# A minibinder against a bacterial thioredoxin-like fold protein

The target was a bacterial thioredoxin-like fold domain-containing protein.

Target sequence: MEIKVLGTGCPNCVTLEKRVQKAVKDSGIIANINKVEDIEKIMEYDVMSTPALVIDEKVLIKGRVPSVDEIKELLNSKVISFNRNA

Starting binder sequence: PSEEELRERVERMLFETELEALREVARERLSRRDKRELRRILRRIRRFFRDFFNELLDRRGYVSEREIRKVRRVYRLFLKRVIREFVRERNQ

Computed backbone of the complex, before any changes:
């Protein structure tokens, strides 16, 4: 699972990254968490607001910082899709 | 230069770049409604790039000339793509 936090590294971006880290840890999921701060790469996702949360190349949140619980729900939805044969 | 001077320079750069794009739009044969919608979209894009710059400046206290040129390039290319796609959808 590849998770990307898009933004400038502003306080909201830092908060989002911390909440993602906690949600991943609480969920017991193996995931790579990366920051994307290059404007050229950010605009490849066609987002018009930051911070943005991208999971497996799908933009799920933009322009706000979701709660840890909301992120867990997003992660669990993706994991159920992946793990139905595990 | 001061942070205020950098903010003003970036705002002017974004405005001038958008004005270039609007001149391109004026050469297109679009209805009044379509031109109004496209201008609204372009304003949203300028706000996004302004906010991005301001956040970058707030975090670092400065923005290099190289970074300003990169953002202008990305902004100009994105504006051209949005206009081209908009016009294509209306004319094809």
């Amino acid at each position: 699972m590849e998770i990307k936090v898009l933004g400038t590294g502003c306080p909201n971006c830092v908060t989002l990254e911390k909440r993602v880290q906690k949600a991943v840890k609480d969920s017991g999921i193996i995931a790579n968490i990366n920051k994307v701060e290059d404007i050229e790469k950010i605009m490849e996702y066609d987002v018009m607001s930051t911070p943005a949360l991208v999971i497996d190349e799908k933009v799920l949140i933009k322009g706000r910082v979701p709660s840890v619980d909301e992120i867990k729900e997003l992660l669990n939805s993706k994991v159920i899709s992946f793990n139905r044969n595990a | 230069p001061s942070e205020e001077e950098l903010r003003e320079r970036v705002e002017r750069m974004l405005f001038e770049t958008e004005l270039e794009a609007l001149r391109e739009v004026a050469r297109e044969r679009l209805s009044r409604r379509d031109k109004r919608e496209l201008r609204r979209i372009l304003r949203r894009i300028r706000r996004f790039f302004r906010d991005f710059f301001n956040e970058l400046l707030d975090r670092r206290g400065y923005v290099s000339e190289r970074e300003i040129r990169k953002v202008r390039r990305v902004y100009r290319l994105f504006l051209k793509r949005v206009i081209r796609e908009f016009v294509r959808e209306r004319n094809q």

All structures and effects on binding described here were computed, not measured.

1. The first candidate changed the binder's Phe49 to Thr, Glu55 to Lys, Leu56 to Phe and Arg73 to Lys. Phe49 had rested on the target's Ile39 and Met43, and Arg73 had paired with its Glu40. Glu55 had hydrogen-bonded to target Thr8, which Leu56 only grazed. The combination was predicted to be severely damaging. No reliable pose emerged, though lost aromatic packing and the charge reversal beside Thr8 were both plausible causes.

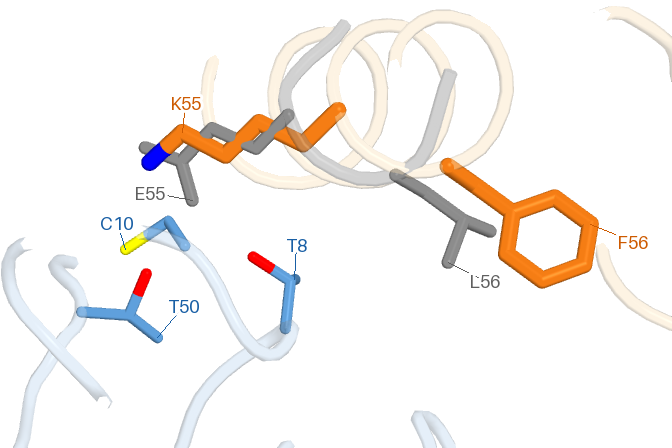
Glu55 to Lys and Leu56 to Phe near Thr8, Cys10 and Thr50, with old side chains gray, new ones orange and target residues blue. Here and below, any dashes link polar atoms that lie close in one sampled model; the text counts only contacts that most of the models share.

2. Two replacements in the binder's second helix came next: Arg44 to Phe, where the arginine brushed target Met48, and Glu55 to Asn, at the hydrogen bond to target Thr8. The modelled interaction became much weaker. Phe44 did lie against Met48, but Asn55 bonded to the backbone of Thr8 without packing on it. Binder Phe52 and Arg59 also slipped off target Ile42 and Gly9, respectively, suggesting a less snug fit along the helix.

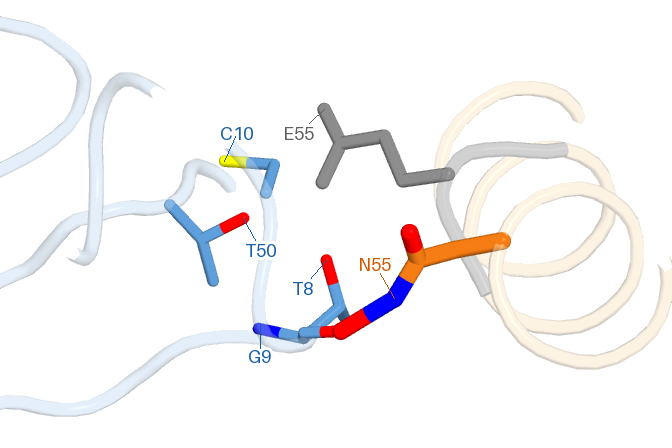
Glu55 to Asn beside target Thr8, Gly9, Cys10 and Thr50.

3. This candidate changed Glu8 to Arg, away from the interface in the first helix, and Val71 to Leu, where the third helix just reached target Ile39. It was predicted to bind more tightly and became the running best. Leu71 packed against Ile39, probably because its extra length closed a hydrophobic gap. Arg8 made no lasting contact, although its contribution was not tested separately.

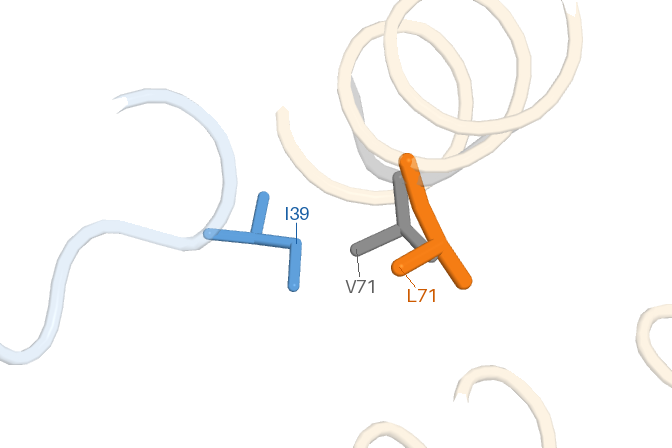
Val71 to Leu next to target Ile39.

4. Phe52 to Arg, Glu55 to Leu and Arg81 to Glu were tried together. Phe52 had nestled among the target's Thr8, Ile39 and Ile42, Glu55 had held Thr8, and Arg81 had bound target Asp46 and the Met43 backbone. The candidate ranked far lower and could not be placed with confidence. It had probably brought a charge into a largely nonpolar site while setting an acid against Asp46.

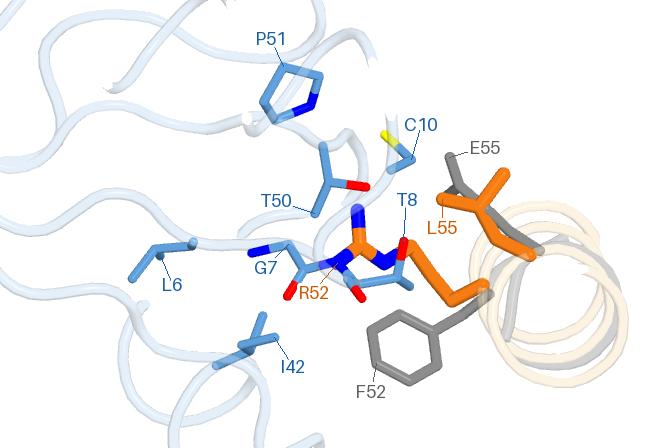
Phe52 to Arg and Glu55 to Leu, laid onto the earlier design's pose near target Thr8, Cys10, Ile42 and Thr50.

5. Here the replacements were Glu55 to Val and Arg59 to Glu. Both old residues had hydrogen-bonded to target Thr8, and Arg59 had also touched Gly9 and formed a salt bridge with Glu37. The pair was predicted to be harmful. Val55 packed on target Thr8 and Cys10, while Glu59 bonded to the Gly9 backbone. These contacts apparently did not make up for losing the bonds to Thr8 and bringing an acid near Glu37.

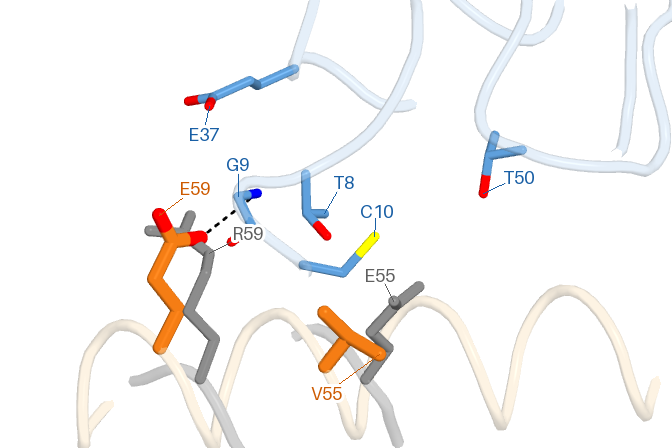
Arg59 to Glu and Glu55 to Val near target Thr8, Gly9, Cys10 and Glu37.

6. Glu16 to Arg and Leu19 to Gln, both clear of the target, accompanied Phe52 to Tyr, at the ring lying on target Thr8, Ile39 and Ile42. Predicted binding stayed about the same, and the replacements were not kept. Tyr52 gave up Ile42 but hydrogen-bonded to the target backbone at Glu37 and Ile39, which may have been an even trade.

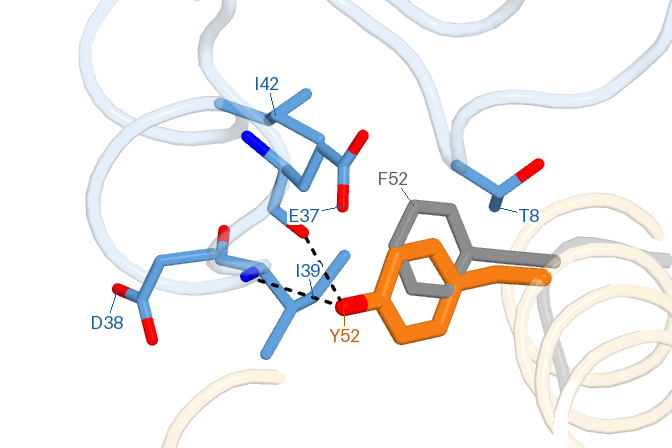
Phe52 to Tyr among target Thr8, Glu37, Ile39 and Ile42.

7. The next candidate combined Phe48 to Pro with Phe78 to Gln. Phe48 had covered the target's Met43 and its loop from Met48 to Thr50, while Phe78 had leaned on Met43 and Asp46. Much weaker binding was predicted, with no dependable pose. Removing both rings probably stripped much of the hydrophobic cover from Met43, and proline may also have distorted the second helix.

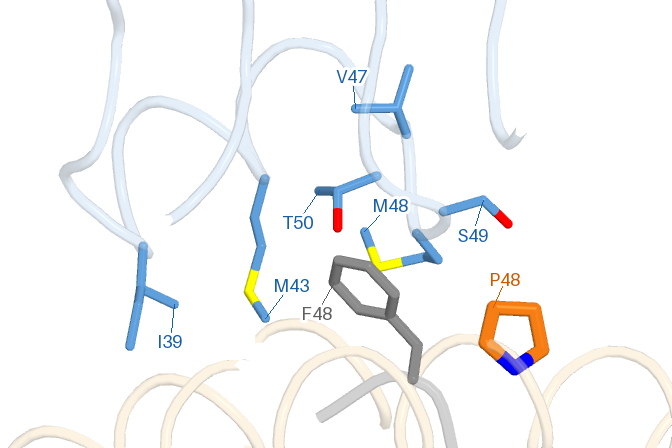
Phe48 to Pro facing target Met43, Met48, Ser49 and Thr50.

8. Phe48 to Ile was joined by Arg59 to Gln and Val74 to Leu. Phe48 had spanned the target's Met43 and the nearby loop, Arg59 had bound Thr8 and Glu37, and Val74 had sat against Ile39, Glu40 and Met43. This set ranked far below the running best, and its placement was uncertain. Isoleucine may have been a poor substitute for a broad ring, or leucine too bulky for the valine's space.

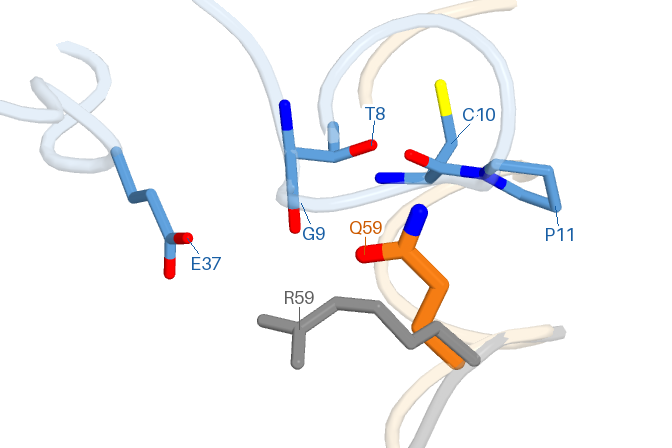
Arg59 to Gln, laid onto the earlier design's pose near target Thr8, Gly9 and Glu37.

9. This candidate carried Ile45 to Ala, Phe52 to Tyr and Arg60 to Glu. Ile45 had packed on target Met48 and Phe52 on Thr8, Ile39 and Ile42, whereas Arg60 had no steady partner. The modelled interaction grew stronger, making this the running best. Tyr52 again exchanged Ile42 for backbone hydrogen bonds, Ala45 scarcely reached Met48, Glu60 stayed free, and binder Arg59 left target Gly9. Since the same tyrosine had brought no net gain in candidate 6, it could not take the credit alone.

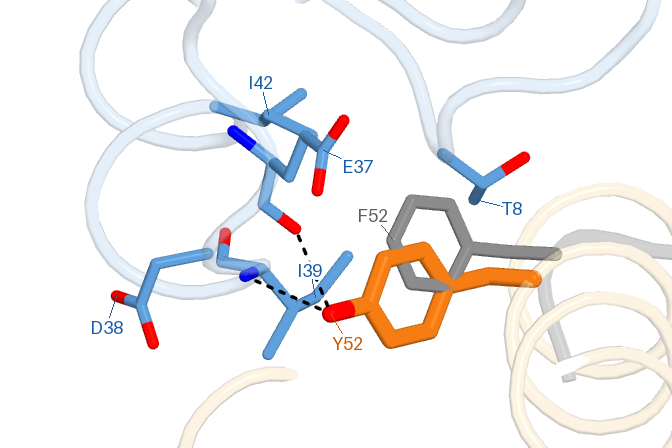
Phe52 to Tyr with target Thr8, Glu37, Asp38, Ile39 and Ile42.

10. Glu4 to Arg, Glu18 to Tyr and Leu77 to Ala altered positions without steady target contacts, while Arg59 to Lys altered a partner of target Thr8 and Glu37. Together they were predicted to be advantageous, and all were carried into the new running best. Lys59 kept both the backbone hydrogen bond and the salt bridge, and the others stayed off the target, so the contacts did not explain the gain.

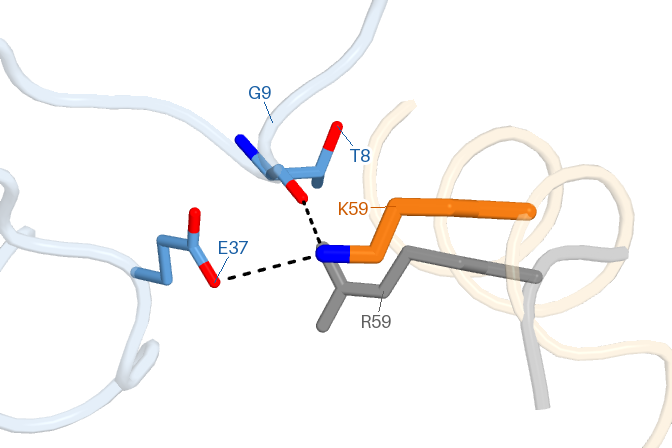
Arg59 to Lys beside target Thr8, Gly9 and Glu37.

11. Arg90 to Ala and Asn91 to Phe changed the end of the binder's third helix, where neither residue engaged the target. They were predicted to be harmless but no improvement, and were not adopted. The new side chains likewise found no partner, as expected so far from the interface.

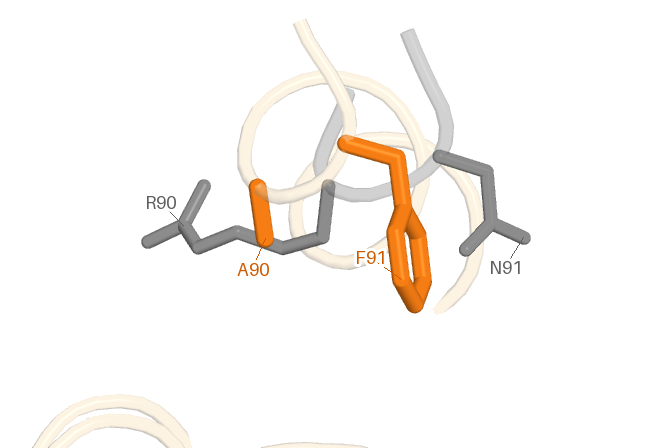
Arg90 to Ala and Asn91 to Phe, with no target residue close enough to draw.

12. Ile41 to Arg, Glu55 to Lys and Val74 to Asn followed. Ile41 had skimmed target Met48, Glu55 had bonded to Thr8, and Val74 had packed on Ile39, Glu40 and Met43. The modelled interaction weakened sharply, leaving no trustworthy pose. A polar amide was probably ill-suited to the surface of Ile39 and Met43, although Lys55, already part of the heavy loss in candidate 1, was also suspect.

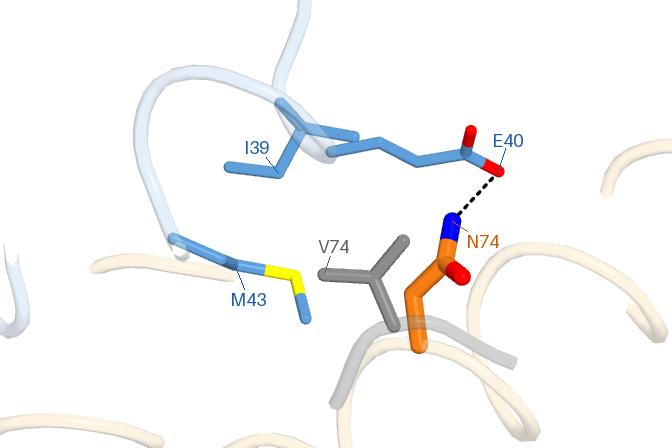
Val74 to Asn facing target Ile39, Glu40 and Met43.

13. This candidate changed Tyr52 to Trp, Glu55 to Phe, Lys59 to Thr and Val74 to Lys. The first three had surrounded target Thr8, with Tyr52 and Lys59 also reaching Glu37, while Val74 had lain on Ile39, Glu40 and Met43. The prediction was for far weaker binding, without a settled pose. Larger rings may have crowded Thr8, and Lys74 would have brought charge to a mostly hydrophobic contact.

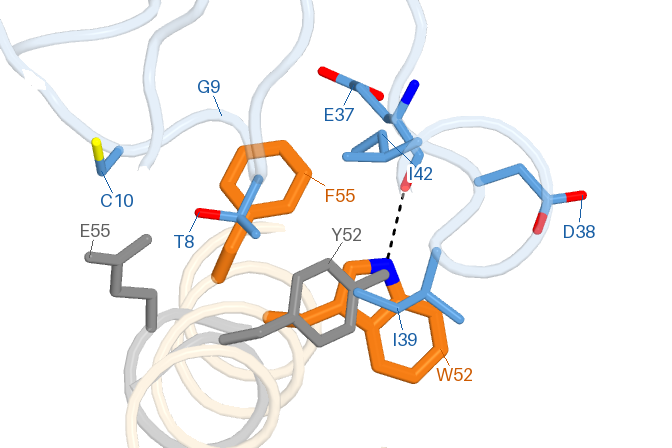
Tyr52 to Trp and Glu55 to Phe near target Thr8, Glu37, Ile39 and Ile42.

14. Glu3 to Ala, off the interface, came with Lys59 to Arg, Lys70 to Tyr and Leu71 to Phe. Lys59 had bound target Thr8 and Glu37, Lys70 had formed a salt bridge with Asp38, and both Lys70 and Leu71 had touched Ile39. The candidate ranked lower. Arg59 and Phe71 kept their predecessors' partners, and Tyr70 hydrogen-bonded to target Asp38 and Glu40. However, the Asp38 salt bridge was gone, and binder Val74 and Phe78 lost target Met43 and Asp46, respectively. The added bulk may have levered the third helix outward.

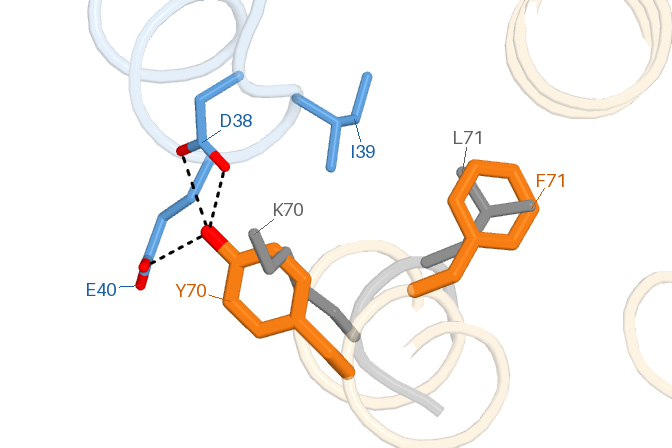
Lys70 to Tyr and Leu71 to Phe against target Asp38, Ile39 and Glu40.

15. Tyr52 to Phe, Glu55 to Gln, Lys59 to Ile and Arg73 to Asp were made together. Tyr52 had bonded to the target backbone at Glu37 and Ile39, Glu55 and Lys59 had bonded to Thr8, and Lys59 and Arg73 had paired with Glu37 and Glu40, respectively. The set was predicted to be tolerated, leaving the running best unchanged. Phe52 regained target Ile42, Gln55 preserved the Thr8 hydrogen bond, and Ile59 lay along Thr8, Gly9 and Cys10. Asp73 had no steady partner. The extra packing may have offset the lost polar contacts.

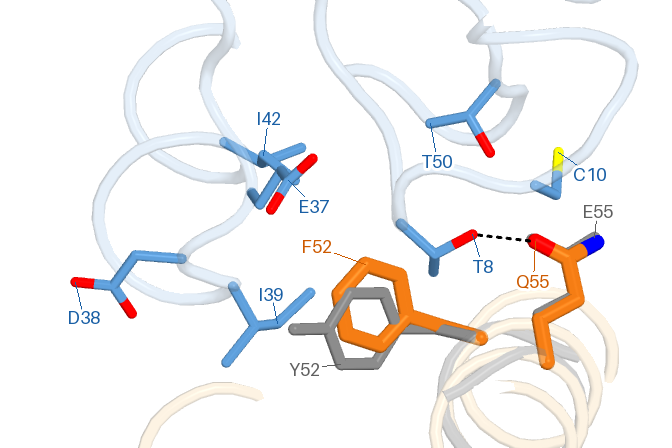
Tyr52 to Phe and Glu55 to Gln near target Thr8, Cys10, Ile39 and Ile42.

16. This candidate combined Glu11 to Arg and Tyr75 to Phe, both without steady contacts, with Leu56 to Lys, at the fringe of target Thr8. Its rank was essentially unchanged, and it was not kept. None of the new residues engaged the target, suggesting that the glancing contact of Leu56 had mattered little.

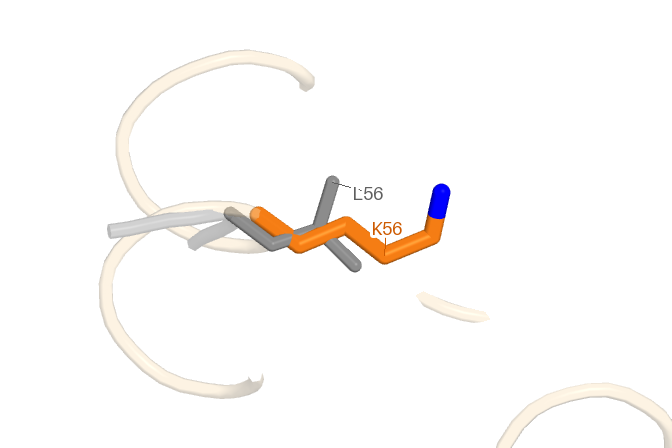
Leu56 to Lys, with no target residue near enough to be shown.

Candidate 10 was the best design overall. It held the replacements from candidates 3, 9 and 10, ranked far above the start and had a confidently predicted interface.

Final binder sequence: PSERELRRRVERMLFETYLEALREVARERLSRRDKRELRRILRRARRFFRDYFNELLDKEGYVSEREIRKLRRVYRAFLKRVIREFVRERNQ

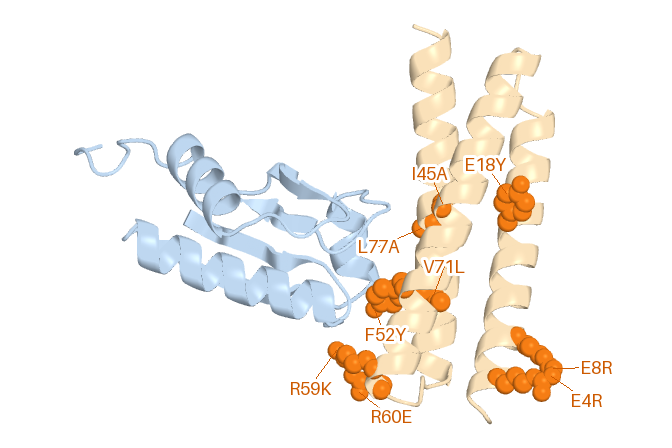
The final complex, with the target pale blue, the binder pale orange and side chains that differ from the start as orange spheres.

For this target, the predictions favored hydrophobic cover over Ile39, Met43 and Met48, supplied by the binder's second and third helices. That meant phenylalanines at binder positions 48, 49 and 78, a compact valine at 74 and leucine at 71. Position 52 suited Tyr or Phe between target Thr8 and Ile39, and position 55 suited Glu or Gln, which could both pack on Thr8 and hydrogen-bond to it.

Around this core, binder Lys59, Lys70, Arg73 and Arg81 met the target's acidic Glu37, Asp38, Glu40 and Asp46, respectively, although the bridges from 59 and 73 appeared dispensable when packing improved nearby. The predictions argued against removing the core rings, putting charge or extra bulk at 52 or 74, using the other residues tried at 55, or placing rings at both 70 and 71. Because replacements always came in groups, these preferences remained inferences from combinations.